# Shaping a nanobody against a four helix bundle

The target is a four helix bundle protein from the Bacillus cereus group. The site is a stretch of helical surface together with a short connecting loop.

Target sequence: MIDVKDPVFISYCESLIDKTYKILPLYEEKNVGLASNIESLVIEVFGLHRVIDKLRLSAEYVTLVSTLKALEIYIKEDVISHREIKREVFKCIGLIKKIREVAMQSGE

Starting nanobody sequence: EVQLVESGGGLVQAGESLRLSCAASGSIANYEVIGWYRQPPGKQREGVAAILQMRPPGYAESVKGRFAISKANAKNTVYLQMNSLRPEDTAVYYCKVRLLNIDYWGQGTQVTVSS

The predicted pose of the binder on its target:
């Protein structure tokens, strides 16, 4: 079990931000693997609650998982616009940043 | 097991409205996905609108602002309100419900929009 305050987890959040941001160019190029890419990201982010202690207590984390799962489905069903994808991607990035900010403040 | 029956299709003029209904034979309260899909003449089936639990509905770019999906749990029925119809909306419309990772599809209802 790794604590949410661990510097390893804080640094890992930067990787999640990068992966989340890359949803946009994959969508713009109409990459057929986009939905699979988001599915993998959902699995990765959801699995963190089994490794990072107290992460499941974070409202931001719960919202992040839920938002990514919904985005995967909307894209698979082709019922979402580019503007909406952009909005949801930046929402997810904001949630990851909040999780990281709380962890950094606690690590003082 | 759930059976879905669509109704409300027909022939209309461009600019008019139609409301499609999808009646389910069993409870759909625990749905994972509820959606409307359409197959235009000579084309593959495409998504139109979908709802997930506790989320705003999603819409295809071509119908956003004109179509609205809704659900009446007490009636076990899903609706698609289609406003400002265009000839390119002509298609067979299908409803789908995903329950326990299984997709249930209706038989479809024809919508024809003349110019």
């Amino acid at each position: 079990m790794i604590d949410v305050k661990d510097p390893v987890f804080i640094s890992y959040c930067e990787s999640l931000i990068d992966k989340t941001y890359k949803i946009l160019p994959l969508y713009e190029e109409k990459n057929v693997g986009l939905a699979s890419n988001i599915e993998s990201l959902v699995i990765e982010v959801f699995g963190l609650h089994r490794v990072i202690d107290k992460l499941r207590l974070s409202a931001e984390y719960v919202t992040l998982v839920s938002t990514l799962k919904a985005l995967e489905i909307y894209i698979k069903e082709d019922v979402i616009s580019h503007r909406e994808i952009k909005r949801e991607v930046f929402k997810c990035i904001g949630l990851i940043k909040k999780i990281r900010e709380v962890a950094m403040q606690s690590g003082e | 097991e759930v059976q879905l029956v669509e109704s409300g299709g027909g022939l209309v003029q461009a600019g008019e409205s139609l409301r499609l209904s999808c009646a389910a034979s069993g409870s759909i309260a625990n749905y994972e996905v509820i959606g409307w899909y359409r197959q235009p003449p000579g084309k593959q089936r495409e998504g139109v609108a979908a709802i997930l639990q506790m989320r705003p509905p999603g819409y295809a770019e071509s119908v956003k602002g004109r179509f609205a999906i809704s659900k009446a749990n007490a009636k076990n029925t899903v609706y698609l309100q289609m406003n400002s119809l265009r000839p390119e909306d002509t298609a067979v419309y299908y409803c789908k419900v995903r329950l326990l990772n299984i997709d249930y599809w209706g038989q479809g209802t024809q919508v024809t929009v003349s110019s």

All structures and binding outcomes here come from computation, not measurement. Residues are numbered sequentially along each chain, not by an antibody scheme.

At the start, the binder's CDR2 lies against target Ala70, Ile73 and Tyr74 and reaches the target's loop at Val79 and Ile80. Binder Tyr37, in the framework, hydrogen-bonds to target Glu77, which also forms salt bridges with CDR3 residues Lys96 and Arg98. Each candidate is built from the best design so far, the parent sequence, and compared with it.

## CDR2 across the helix and loop

What does P56H+G58S do in CDR2, where Pro56 makes a backbone hydrogen bond to target Tyr74 and Gly58 grazes target Tyr74 and Val79?

The candidate ranks far lower, and no reliable complex emerges. Proline and glycine both have unusual backbone preferences, so either replacement may disturb the shape of CDR2.

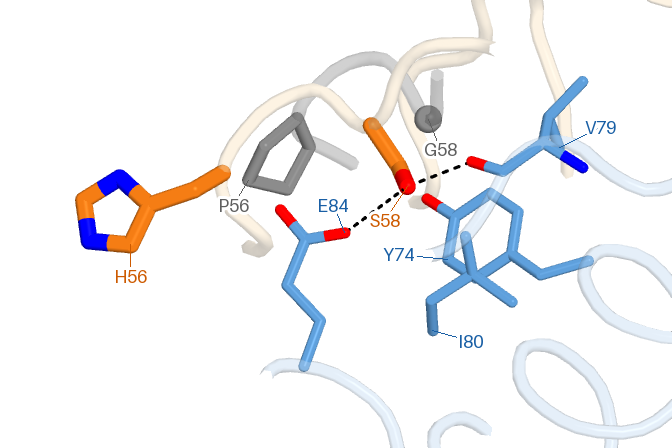
P56H+G58S near target Tyr74, Val79, Ile80 and Glu84, with old side chains gray, new ones orange and target residues blue. Each close-up shows one of several predicted models, with close polar atoms joined by dashes; a bond that most other predictions lack is treated as absent in the text.

Binder Leu52 rests on target Ala70, Ile73 and Tyr74. How does L52I+G58F fare, changing it along with the glycine?

Predicted affinity falls sharply, and the binder's placement becomes uncertain. A phenyl ring may be too large for the glycine's space, though the two effects cannot be separated.

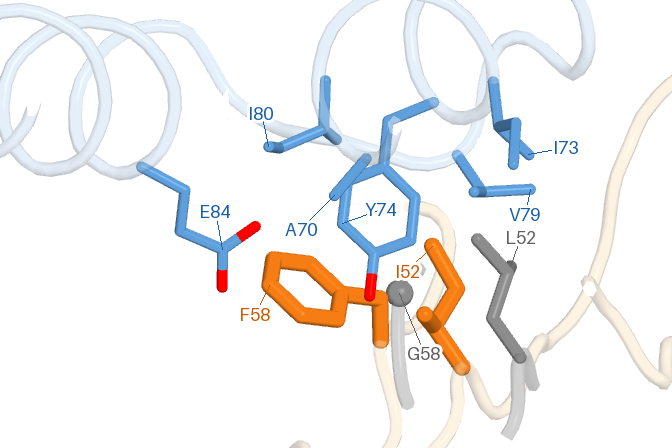
L52I+G58F beside target Ala70, Ile73, Tyr74 and Val79.

In CDR2, Tyr59 pairs its backbone with those of target Val79 and Ile80. What follows from Y59H?

This candidate ranks higher and becomes the parent sequence. His59 extends the pairing to target Ser81 and hydrogen-bonds to target Glu84 through both backbone and side chain. Binder Glu61 gains a bond to the backbone of target His82, while binder Lys64 loses its salt bridge to Glu84. The smaller polar ring probably suits this acidic neighbor and lets the backbones align.

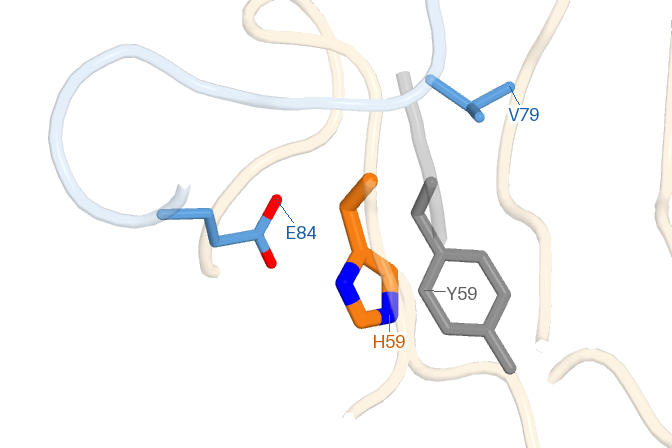
Y59H with target Val79 and Glu84.

What happens with A50F+H59K, which replaces that histidine and Ala50, a CDR2 residue nestled against target Val79?

The pair is predicted to be severely damaging and yields no dependable binding geometry. Phenylalanine may crowd the target's loop, and lysine may fail to reproduce histidine's hydrogen bonds despite a charge that complements target Glu84.

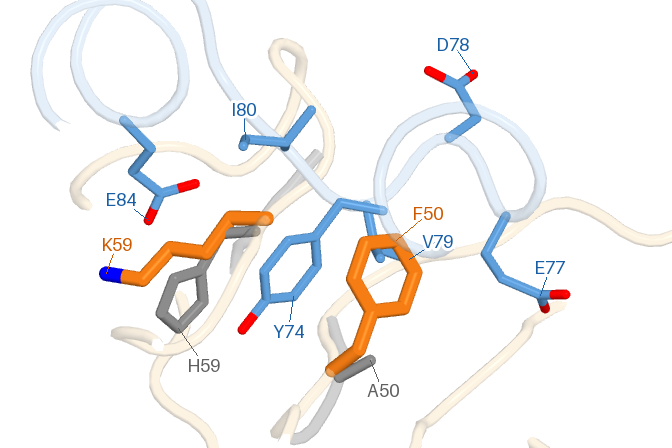
A50F+H59K laid onto the parent's pose, near target Tyr74, Glu77, Val79 and Glu84.

## CDR2 around target Tyr74

Binder Arg55 now hydrogen-bonds to target Thr67, touches Ala70 and lies near the target's like-charged Lys91. How does R55N+G58Q do, with Gly58 just skimming target Tyr74, Val79 and Glu84?

It ranks lower. Gln58 settles against target Tyr74, Ile80 and Glu84, but Asn55 scarcely reaches the helix, and binder His59 loses its bonds to Ile80 and Glu84. The new packing seems to come at the expense of better interactions.

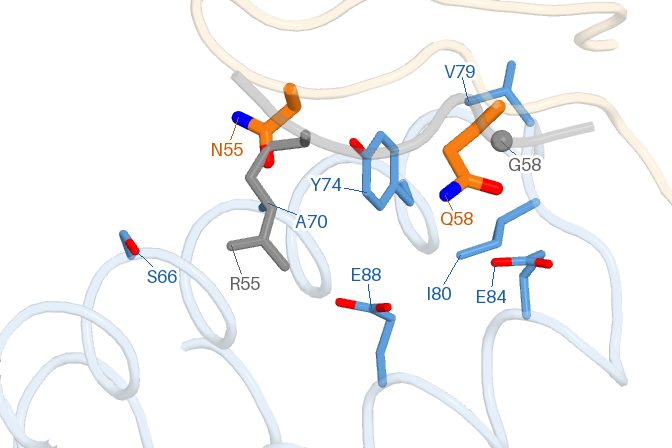
R55N+G58Q among target Ala70, Tyr74, Ile80 and Glu84.

And G58Q alone, at the same lightly touching glycine?

Predicted affinity falls steeply, with no trustworthy arrangement of the complex. This suggests that position 58 has little room or needs glycine's backbone freedom. The contacts do not explain why the loss is milder alongside R55N.

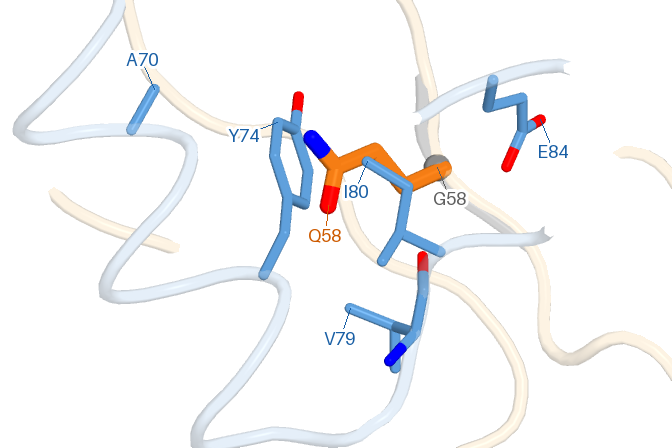
G58Q overlaid on the parent's pose, beside target Tyr74, Val79, Ile80 and Glu84.

Binder Pro56 bonds to target Tyr74 through its backbone. What is the effect of P56Q?

The substitution is predicted to be damaging. Gln56 keeps that bond and adds one to target Arg87, so proline's rigidity may be worth more than an extra polar contact.

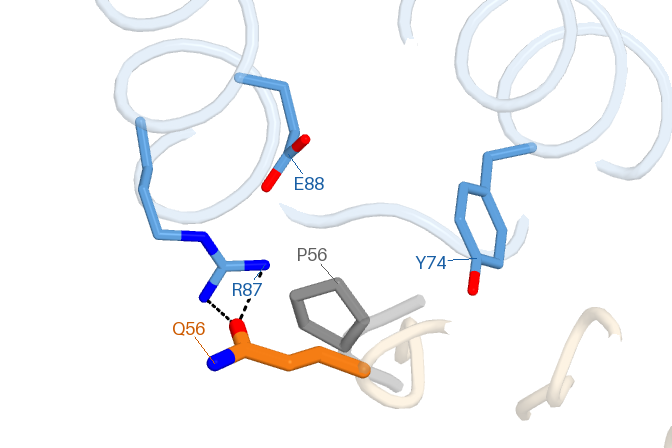
P56Q with target Tyr74, Arg87 and Glu88.

What comes of A50W+P56F, which puts aromatic rings where the binder's alanine meets target Val79 and its proline meets target Tyr74?

The candidate ranks far lower and cannot be placed with confidence. Crowding by tryptophan and loss of the proline's constraint are both plausible causes.

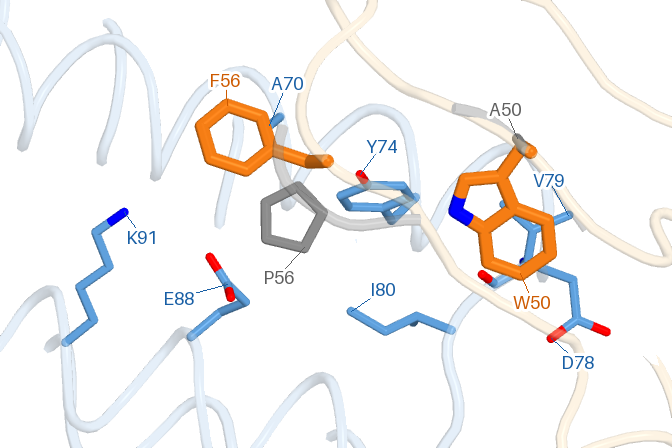
A50W+P56F superimposed on the parent's pose, near target Tyr74, Val79, Glu88 and Lys91.

How about L52T+R98G, altering the leucine on target Ala70, Ile73 and Tyr74 and the CDR3 arginine paired with target Glu77?

A large fall in predicted affinity follows, without a convincing docked structure. Threonine brings polarity to a hydrophobic patch, and glycine cannot form a salt bridge; either could be responsible.

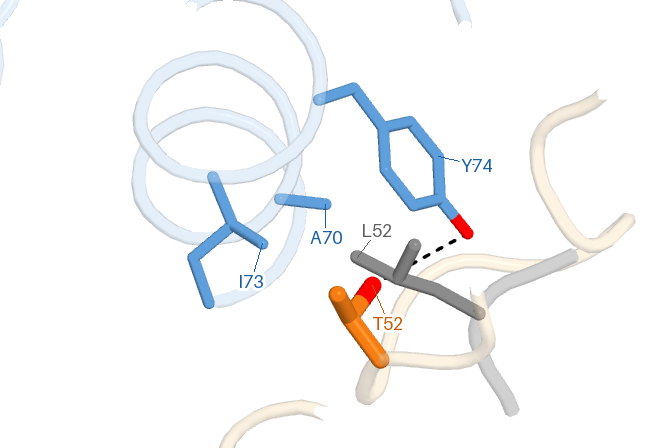
L52T against target Ala70, Ile73 and Tyr74.

Where does N30G+L52V land, changing the same leucine and a CDR1 asparagine with no lasting target contact?

It ranks higher, and both substitutions are carried forward. Val52 retains the leucine's packing partners and adds a backbone hydrogen bond to target Tyr74, while binder Val33 now meets target Ile73. A shorter hydrophobic side chain may allow closer seating, although Gly30, still out of contact, could contribute indirectly.

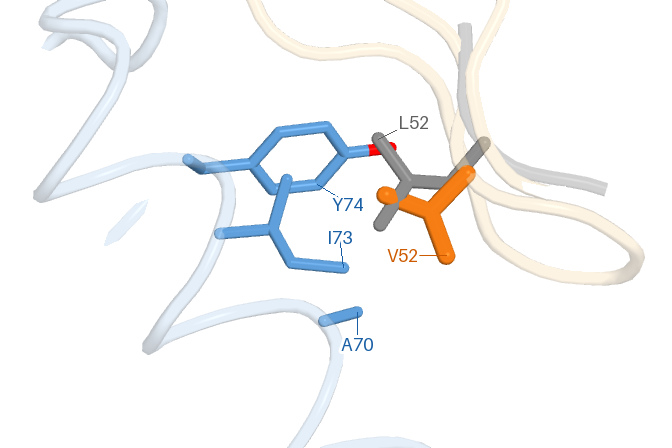
L52V against target Ala70, Ile73 and Tyr74.

## The edge of the target's loop

Binder Ile51 only brushes target Tyr74, whereas His59 bonds to the target's loop and Glu84. What does I51V+H59F bring?

Predicted affinity falls. Val51 remains marginal to the interface, and Phe59 keeps only the backbone pairing with target Val79. The likelier cause is the phenyl ring, which lacks histidine's hydrogen-bonding nitrogens.

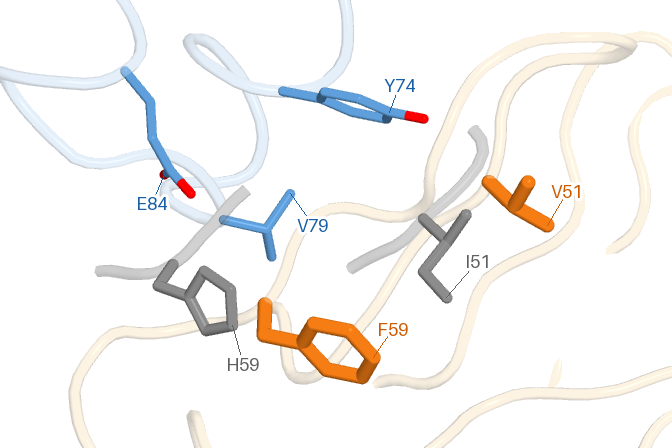
I51V+H59F near target Tyr74, Val79 and Glu84.

In the current parent sequence, Arg55 hydrogen-bonds to target Ser66 and leans on Ala70. How does R55G+H59Y compare, replacing it and the loop-binding histidine?

It ranks much lower. Gly55 makes no stable contact, and Tyr59 lacks the bonds to target Ser81 and Glu84. Salt bridges from binder Glu32 to target Lys69 and binder Lys64 to Glu84 appear but apparently cannot compensate.

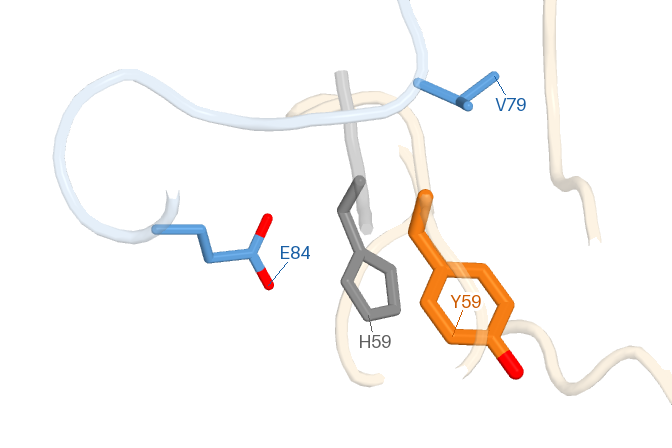
H59Y beside target Val79 and Glu84.

What about A50L+P56M, with binder Ala50 now against target Tyr74 and Val79, and Pro56 still bonded to Tyr74?

This pair is predicted to be damaging. Leu50 additionally reaches target Glu77 and Met56 keeps the backbone bond, but binder His59 loses its pairing with target Ile80 and Ser81. Added bulk or a looser CDR2 may shift the binder out of alignment.

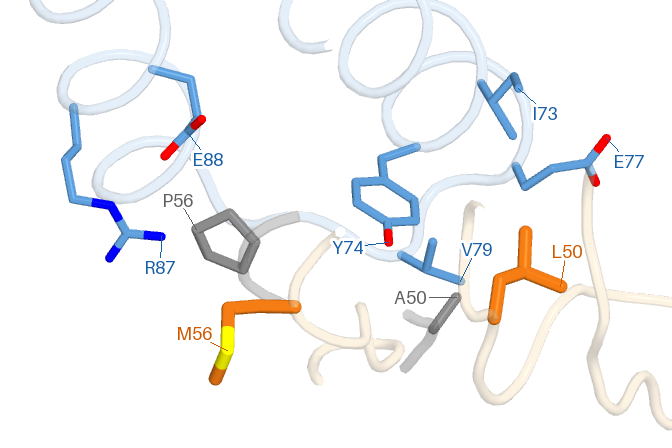
A50L+P56M among target Tyr74, Glu77, Val79 and Arg87.

V33I+G58A adds a carbon each to the CDR1 valine on target Ile73 and the glycine near target Tyr74, Val79 and Glu84. What is the result?

The candidate ranks far lower, leaving no credible pose to inspect. That fits a need for glycine at position 58, though the isoleucine may share responsibility.

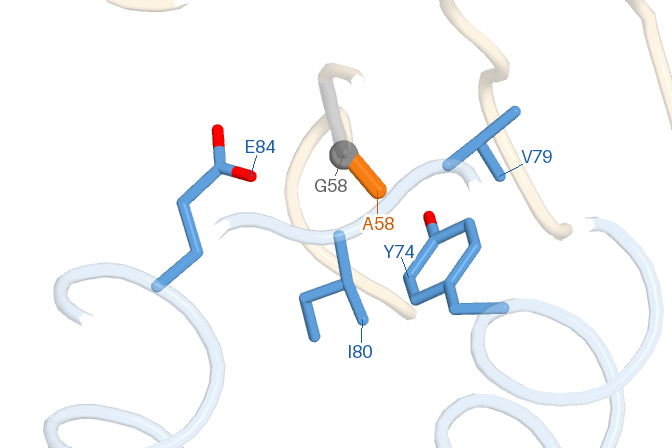
G58A placed on the parent's pose, with target Tyr74, Val79, Ile80 and Glu84.

## From target Ser66 to Glu84

Binder Gln53 has no persistent target contact, while Arg55 meets target Ser66 and Ala70 close to Lys91. How does Q53K+R55H turn out?

It is predicted to be advantageous and becomes the parent sequence. His55 hydrogen-bonds to the backbone and side chain of target Ser66 and fits against Ser66, Thr67 and Ala70. A compact, mostly neutral ring probably packs better and avoids repulsion from target Lys91. Lys53 stays out of steady contact, and its share is unknown.

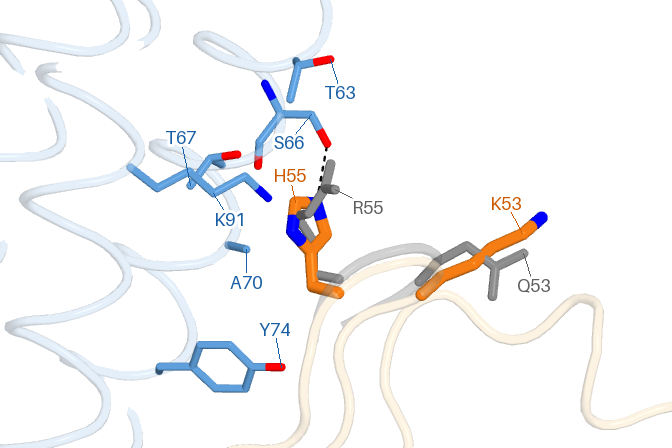
Q53K+R55H near target Ser66, Thr67, Ala70 and Lys91.

What if H55R+H59Y restores the starting residues in place of the histidines bonded to target Ser66 and Glu84?

Predicted affinity falls a long way. Arg55 still bonds to Ser66 but packs only against target Ala70, and Tyr59 gives up target Ser81 and Glu84. The fit probably suffers at both positions.

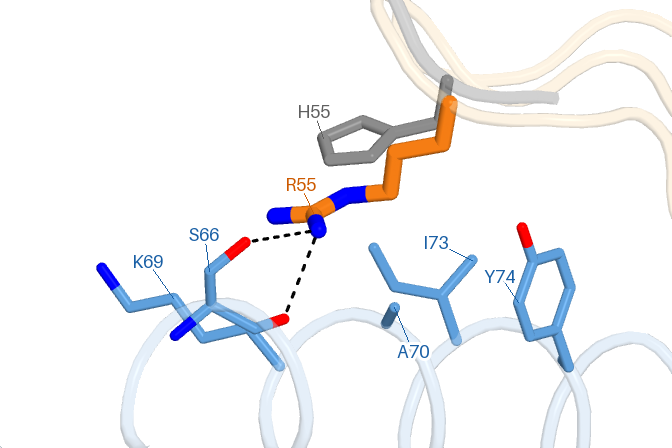
H55R with the parent laid onto the candidate's pose, beside target Ser66, Lys69 and Ala70.

Met54 in CDR2 makes no consistent contact with the target. What does M54G do?

It is predicted to be tolerated, ranking about level, and the parent sequence keeps methionine. Gly54 finds no target partner either, suggesting that this side chain matters little to the interface.

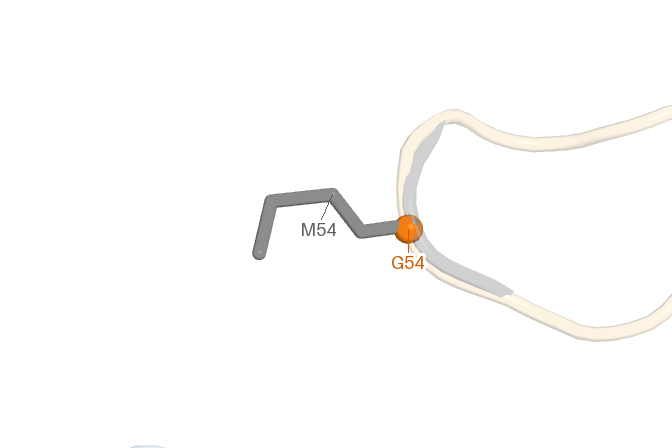
M54G, with no target residue near enough to draw.

How does H59Y fare by itself, at the binder histidine linked to target Val79, Ile80, Ser81 and Glu84?

The candidate ranks lower. Tyr59 retains only the backbone pairing with Val79, and binder Glu61 loses its hold on target Ser81 and His82. The side chain at position 59 thus seems to govern how well the nearby binder segment follows the target's loop.

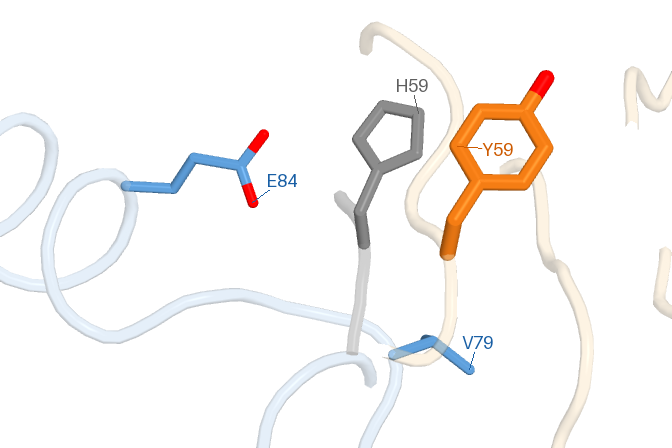
H59Y with target Val79 and Glu84.

What is the outcome of H55S+H59Y, which also exchanges the binder histidine lying on target Ser66, Thr67 and Ala70?

The combination is predicted to be strongly damaging. Ser55 makes only glancing contact, and Tyr59 pairs with just Val79 and Ile80 of the target. The loss exceeds that from H59Y alone, suggesting that serine is too short to replace the ring.

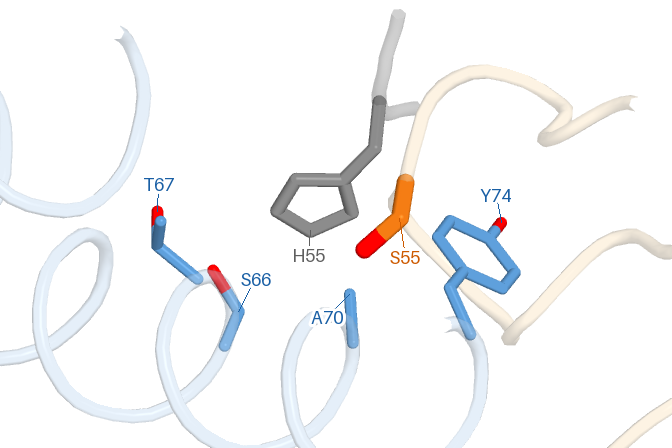
H55S near target Ser66, Thr67, Ala70 and Tyr74.

## The whole interface

The best design carries N30G+L52V+Q53K+R55H+Y59H. It ranks far higher than the starting nanobody, and its interface is predicted with confidence.

Final sequence: EVQLVESGGGLVQAGESLRLSCAASGSIAGYEVIGWYRQPPGKQREGVAAIVKMHPPGHAESVKGRFAISKANAKNTVYLQMNSLRPEDTAVYYCKVRLLNIDYWGQGTQVTVSS

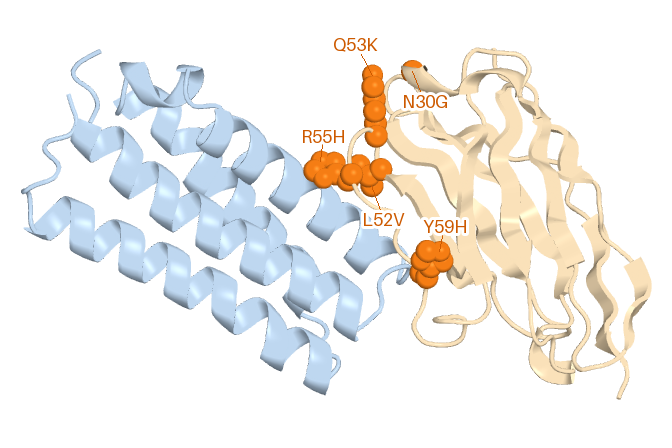
The final complex, with the target pale blue, the binder pale orange and side chains that differ from the start as orange spheres.

What does this target want from a binder?

The predictions favor a compact CDR2 that follows the helix and loop closely. The clearest preference is histidine at binder position 59, pairing with the backbone of target Val79 to Ser81 and bonding to Glu84. They also favor histidine at 55 against target Ser66 and Thr67, and a small hydrophobic valine at 52 on target Ala70, Ile73 and Tyr74, although each arrives with a second substitution. Binder Tyr37, Lys96 and Arg98 supply a hydrogen bond and positive charges for target Glu77, but none is tested alone.

The predictions also favor keeping binder Ala50 small, Pro56 rigid and Gly58 free of a side chain, with the caution that much of this evidence comes from paired substitutions. They argue against bulk at 50 or 58, very short residues at 55, and trading the hydrogen bonds of His59 for a salt bridge between binder Lys64 and target Glu84, which recurs in lower-ranking candidates.